Side-chain changes in a minibinder against a bacterial thioesterase domain

The target was a thioesterase domain-containing protein from Gammaproteobacteria.

Target sequence: MSDADSTAMALAEADARFAEGFPALVGLRFLHWQEGRVELAVTIRPELLNLGGVIHGGVLATLMDVAGACAGTWCPYPGRIRKAVTLSMTTTFTGQCSAGEIRAVGIRRAGGSRIYNSTMEVFDADNHLLAIGEGTFRLRSGSESADGVAIVEG

Starting binder sequence: MSEEAREIIDEELDEYLQSERFQEKLDNASEENRPYVAAVALLAVAKRIKRRLMAAYARTGDHDLERLAEEMSQVIREARAEVRELLESR

A model of the two together, with the target as the first chain:
């Protein structure tokens, strides 16, 4: 199976998995995913704005949380997944945005077989920085393996 | 169908299944794996549509939105079954 084939399947499965719960409420989608790196997007809707009419800091933090975690959970095998929990993360808000698509980038920077660190950045459609940070994540049991675990469909 | 329901459905279809990004993903998949990618993509879109229809129902009380969201539940079940079948045939 080619790398392009694996990437296409992994992206589609990620979108389907994150199409429920809080990520779906925010409207999170995967733009790109590979070993050590992920890109996510959200199209801003009025419900995502704070009282001042700009994107809520919690939405930016949500994108960073998912991007930081997914940067370390690349799993290209159909029907399989790697899971992580966030231990800590920092968020610094550097810009504002009220419309359009925003994009988050997560990059795994360091770590071992269970705990890893990522950096995360969020940009508006013109590539202006909206937020930046880093986080520490822990792989759940079974997710230390690159093969992951089988997706349990409810 | 209410105008809001139509807008929700059209936006999600345009933003995902009809987008250049999704077409590139599908073109990058091998011919044998394209059905799997398509089935999983339908599952993703159906889940997003259902969530937005239910949120609109909660705000407006329009039972047409609730009915359409329940129809999306059937689409979701069928897409999941197809994904499972395609995965098992590998």
């Amino acid at each position: 199976m080619s790398d392009a084939d694996s990437t296409a399947m992994a992206l589609a499965e990620a979108d389907a998995r994150f199409a429920e719960g809080f990520p779906a409420l925010v409207g999170l989608r995967f733009l790109h995913w590979q070993e050590g790196r992920v890109e996510l997007a959200v199209t801003i809707r009025p419900e995502l704005l704070n009282l001042g009419g700009v994107i809520h800091g919690g939405v930016l933090a949500t994108l960073m949380d998912v991007a930081g975690a997914c940067a370390g959970t690349w799993c290209p095998y159909p029907g399989r997944i790697r899971k992580a929990v966030t231990l800590s993360m920092t968020t610094t808000f550097t810009g504002q945005c009220s419309a359009g698509e925003i994009r988050a980038v997560g990059i795994r920077r360091a770590g071992g077989s269970r705990i890893y660190n990522s950096t995360m950045e969020v940009f508006d459609a013109d590539n202006h920085l909206l937020a930046i940070g880093e986080g520490t994540f822990r792989l759940r049991s079974g997710s230390e393996s690159a093969d992951g675990v089988a997706i349990v469909e409810g | 169908m209410s105008e809001e329901a139509r807008e929700i459905i059209d936006e999600e279809l345009d933003e995902y299944l009809q987008s250049e990004r999704f077409q590139e993903k599908l073109d990058n998949a091998s011919e044998e794996n394209r059905p799997y990618v398509a089935a999983v993509a339908l599952l993703a879109v159906a889940k997003r549509i259902k969530r937005r229809l239910m949120a609109a129902y909660a705000r407006t009380g329009d039972h047409d939105l609730e009915r359409l969201a329940e129809e999306m539940s059937q689409v979701i079940r069928e897409a999941r079954a197809e994904v499972r079948e395609l995965l098992e045939s590998r």

All structures and binding effects described here were predicted by computation, and none was measured.

The first mutant of the binder, Y36F/K47R, gave a large predicted loss. Both positions lay on its third helix. Tyr36 had rested against the target's Met9, Glu13 and Pro78 and hydrogen bonded to Glu13, while Lys47 had bonded to the backbone of target Ala16 and formed a salt bridge with Glu20. Phenylalanine lacks the bonding hydroxyl, and arginine carries its charge on a broader group. No reliable complex emerged, and either change could have been responsible.

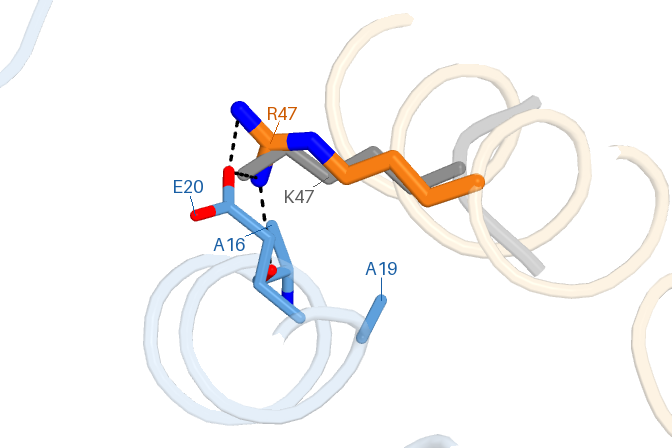
K47R beside target Ala16, Ala19 and Glu20, with the old side chain gray, the new one orange and the target's residues blue. The close-ups each come from a single predicted structure, whose polar contacts are dashed; the text goes by what most predictions agree on, which may be fewer bonds.

N28L/R90W left predicted binding about level. On the second helix, Leu28 only grazed the target, as asparagine had. At the binder's C terminus, Trp90 kept arginine's contact with target Pro78 and added Met1 and Met9. This extra nonpolar contact brought no net benefit, and the starting sequence remained the working design.

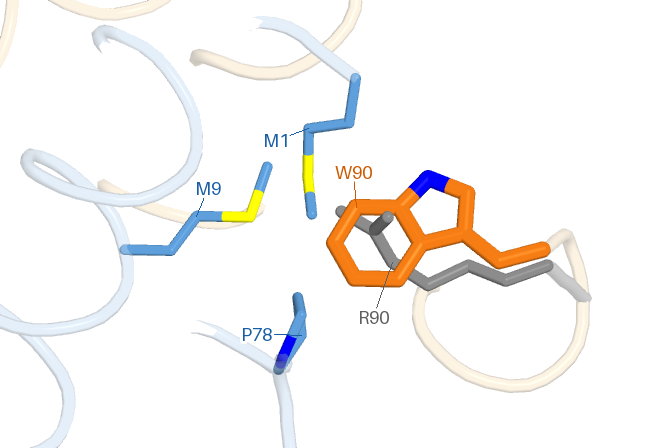
R90W with target Met1, Met9 and Pro78.

A large predicted loss followed from A44F alone. Ala44, on the third helix, had sat against the target's helix at Asp15 and Ala16. The mutant could not be placed with confidence, probably because a phenyl ring was too bulky for a spot where the two helices ran close together.

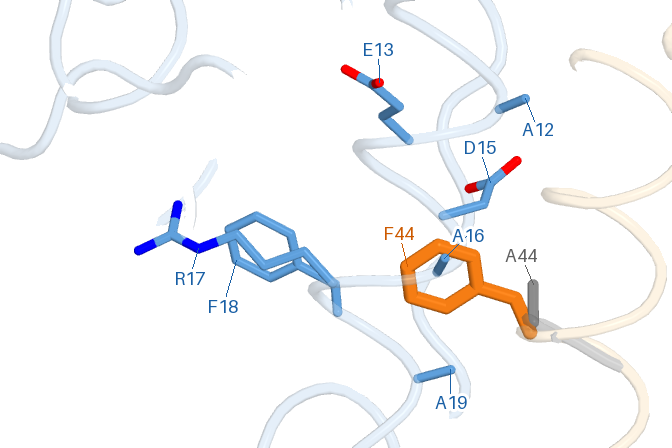
A44F laid onto the earlier design's pose, with target Ala12 and nearby residues including Asp15, Ala16 and Ala19.

R21Y/S30D also produced a large predicted loss. Arg21, on the second helix, had touched target Leu31 and paired with Glu101, and Ser30, in the following loop, had hydrogen bonded to target Asp5. The changes removed a positive charge from beside one acid and put a negative charge beside another. Either might explain why no dependable pose was found.

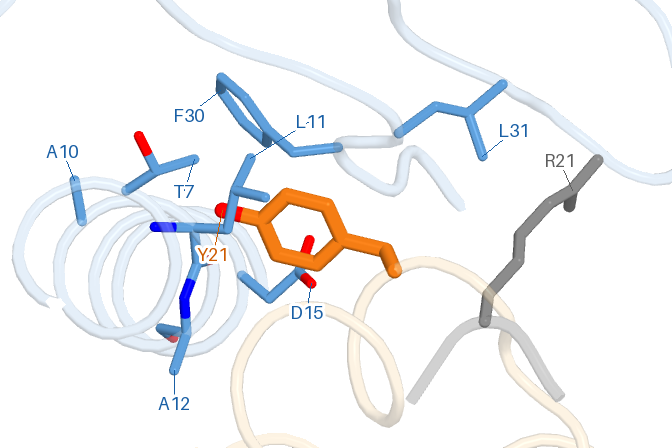
R21Y laid onto the earlier design's pose, near target Leu11, Asp15, Phe30 and Leu31.

With A44T/R80K came a predicted gain, and this mutant became the working design. Thr44 kept alanine's packing against target Asp15 and Ala16 and added a hydrogen bond to the Ala16 backbone. On the fourth helix, Lys80 only brushed target Glu153, with which arginine had formed a salt bridge. A small side chain able to hydrogen bond seemed to suit position 44, although its effect was not tested separately.

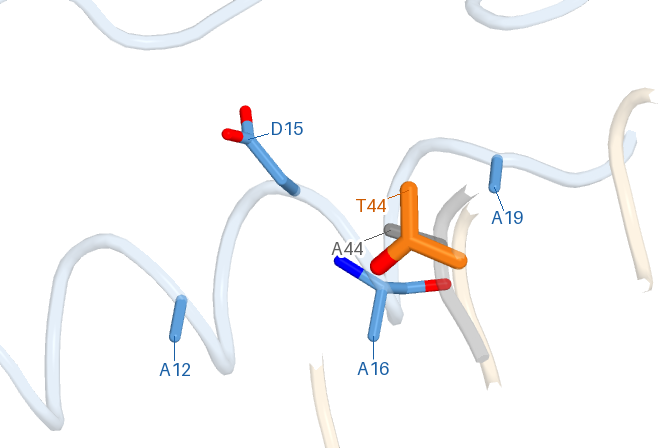
A44T with target Ala12, Asp15, Ala16 and Ala19.

The single change Y36Q caused a large predicted loss, leaving no credible model of the complex. Glutamine can hydrogen bond, but it lacks the flat ring that had covered target Met9, Glu13 and Pro78. Since the mutant containing Phe36 had also fared badly, the site may have needed both ring and hydroxyl.

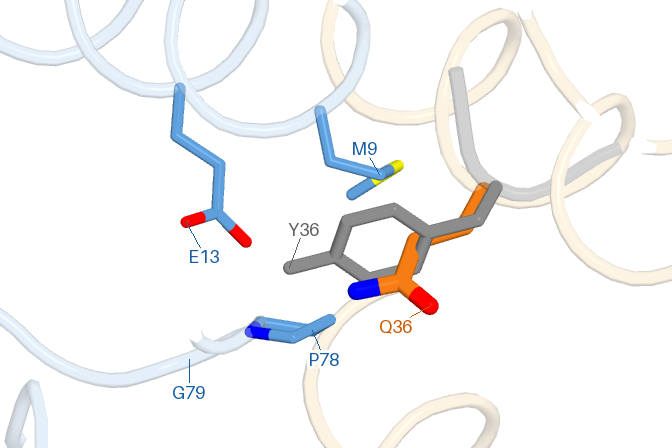
Y36Q with target Met9, Glu13, Pro78 and Gly79.

Y16M/R51Y made no appreciable difference to predicted binding and was not kept. On the first helix, Tyr16 had packed against and hydrogen bonded to target Asp15, whereas methionine made no lasting contact. On the third, Tyr51 reached target Leu25 as well as Ala24, which arginine had already touched. The two effects may have offset each other.

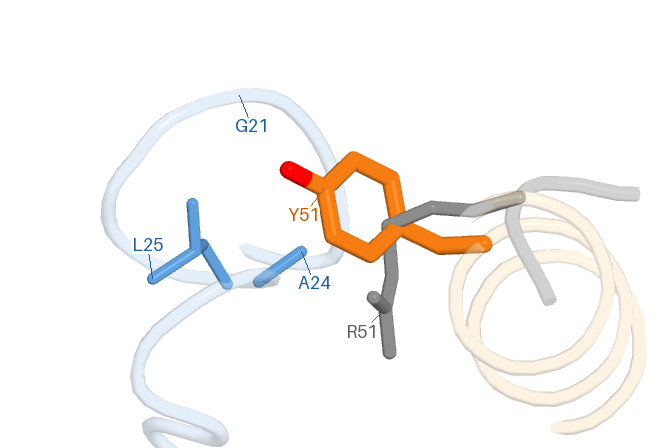
R51Y with target Gly21, Ala24 and Leu25.

Y16V, on its own, led to a predicted loss. The short valine gave up both the packing and the hydrogen bond at target Asp15, and binder Val40 lost touch with target Glu13. This suggested that tyrosine was useful here, and that the preceding mutant had been compensated by Tyr51 or by methionine's better fit in a helix.

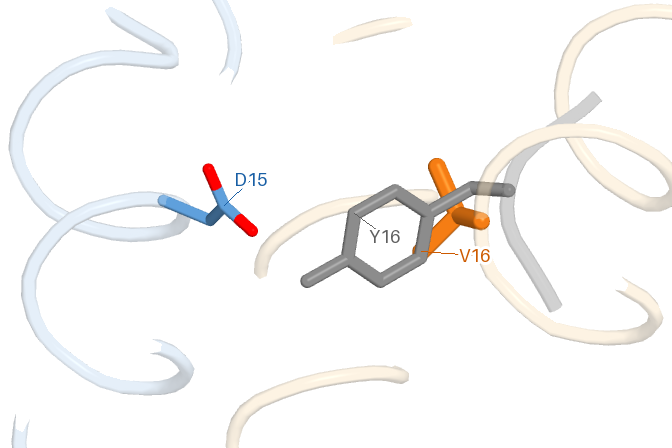
Y16V with target Asp15.

For E15L/S30D the result was again a predicted loss. The binder's Glu15, on the first helix, had formed a salt bridge with target Arg29, which leucine scarcely reached. Asp30 kept a backbone hydrogen bond to target Asp5 and gained a bond to Ser2, but brought its own negative charge close to Asp5. Repulsion, the missing salt bridge or both could have outweighed the new bond.

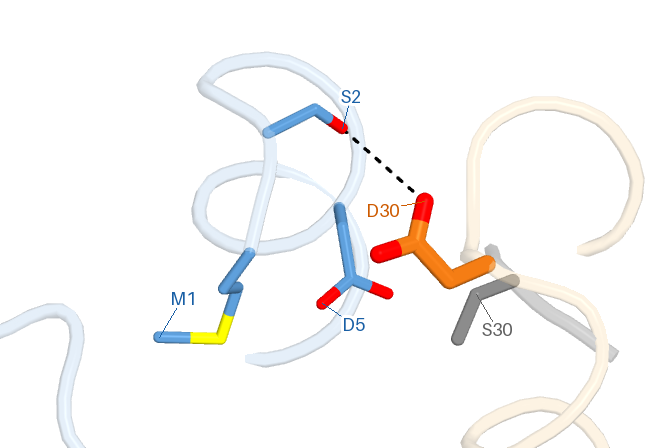
S30D with target Met1, Ser2 and Asp5.

E15A/R51K showed a large predicted loss. Binder Ala15 could not pair with target Arg29, while Lys51 packed against target Ala24 and Leu25, much as tyrosine had. These modest differences in contact did not account for the size of the effect.

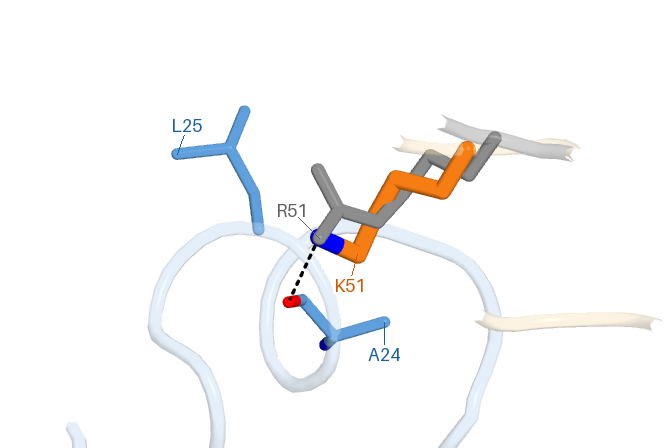
R51K with target Ala24 and Leu25.

Changing two adjacent loop residues, A29H/S30V, brought a large predicted loss and no trustworthy pose. Ala29 had lain just within reach of target Asp5 and Ala8, where histidine may have been crowded. Valine had no hydroxyl to replace that of Ser30 beside Asp5, and its branching may have strained the loop.

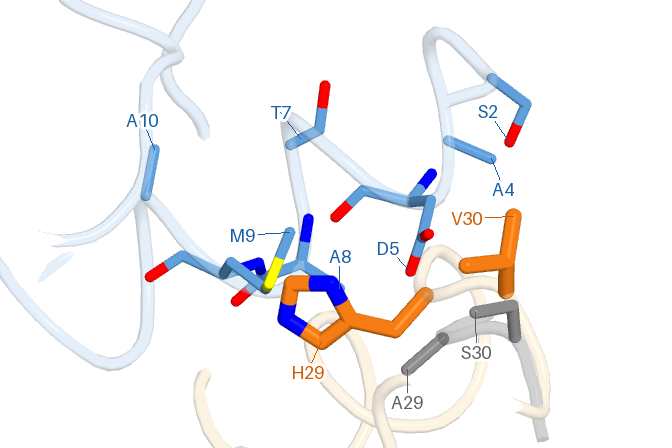
A29H/S30V laid onto the earlier design's pose, near target Ala4, Asp5, Ala8 and Met9.

Y16R/K25E registered a predicted loss. Arg16 replaced tyrosine's contacts with a salt bridge to target Asp15. On the second helix, Glu25 still packed against target Leu11 but lost the bridge that lysine had made to Asp15. Although binder Arg48 also paired with Asp15, the new bridges apparently did not make up for removing the tyrosine and reversing the charge at 25.

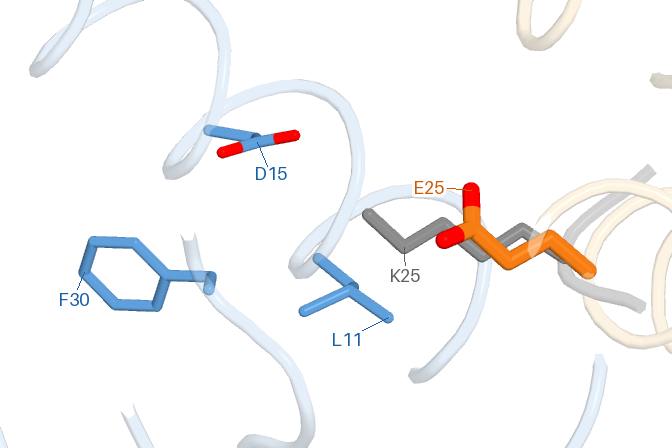
K25E with target Leu11, Asp15 and Phe30.

V40L/R51Q yielded a large predicted gain and became the working design. Both changes lay on the third helix. Leu40 touched the same target residues as valine, Ala12 and Glu13, but may have filled the space better, and leucine generally favors a helix more. Gln51 kept the contact with target Ala24 and added a hydrogen bond to the backbone of Gly21. Binder Glu15 also regained a bond to target Thr43. The gain could not be divided between the two changes.

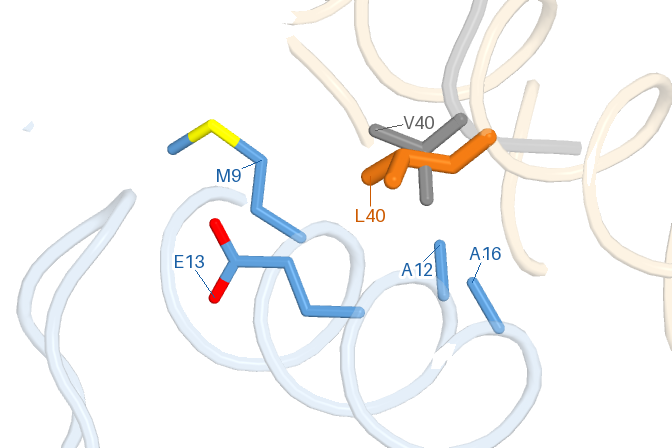
V40L with target Met9, Ala12, Glu13 and Ala16.

Predicted binding was essentially unchanged by E15G/Q23R, which was set aside. Gly15 abandoned glutamate's contacts with target Arg29 and Thr43, and position 23, on the second helix, had no steady contact before or after. The salt bridge thus seemed dispensable in this design, so the earlier losses with Leu15 and Ala15 may have owed much to the accompanying changes.

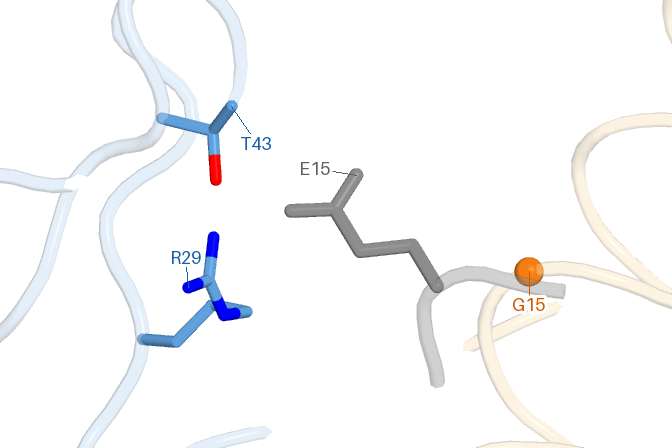
E15G with target Arg29 and Thr43.

R48K, on the third helix, gave a predicted gain and was kept. Lysine preserved the packing against target Ala19 without arginine's close approach to the like-charged target Arg29. Binder Arg21 gained a salt bridge to target Asp15 and a hydrogen bond to the Phe30 backbone, while binder Glu15 lost its contacts. Relief of repulsion may have helped, but Arg21 now lay near Arg29 itself, so the wider rearrangement may have mattered as much.

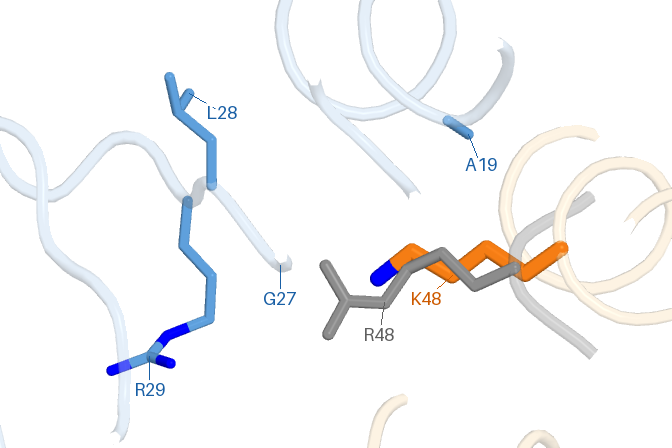
R48K with target Ala19, Gly27, Leu28 and Arg29.

This mutant was the best overall. It carried V40L/A44T/R48K/R51Q/R80K and showed a large predicted gain over the start, with a confidently modelled interface.

Final binder sequence: MSEEAREIIDEELDEYLQSERFQEKLDNASEENRPYVAALALLTVAKKIKQRLMAAYARTGDHDLERLAEEMSQVIREAKAEVRELLESR

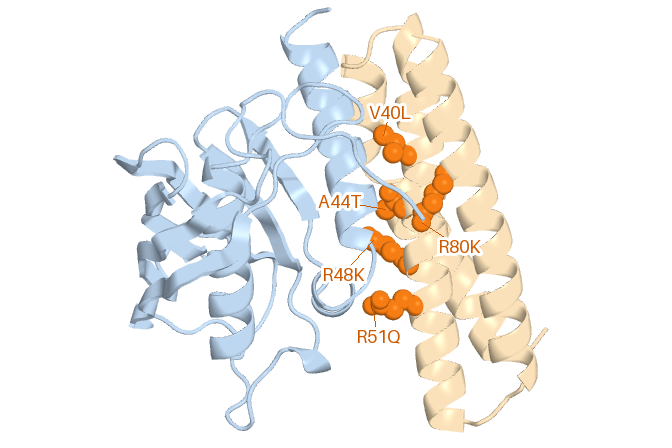
The whole final complex, with the target pale blue, the binder pale orange and the side chains that differ from the start as orange spheres.

The predictions favored a binder whose third helix fitted closely along the target's alanine-rich N-terminal helix. They favored tyrosine at binder position 36 against target Met9 and Glu13, leucine at 40 over Ala12, and a small residue such as threonine at 44. Further along, binder Lys47, Lys48 and Gln51 met the target stretch from Ala16 to Gly21, with Lys47 and Gln51 bonding to its backbone. Support for the choices at 40, 44, 47 and 51 came from paired changes.

The target's acids were best met with hydrogen-bond donors and positive charges: binder Ser30 and Asn33 at Asp5, and Tyr16, Arg21 and Lys25 at Asp15. The predictions argued against a bulky ring at 44, replacing Tyr36, shortening Tyr16 to valine and keeping arginine at 48, and less directly against acids at 25 or 30. Added nonpolar contact at the binder's C terminus offered no evident advantage.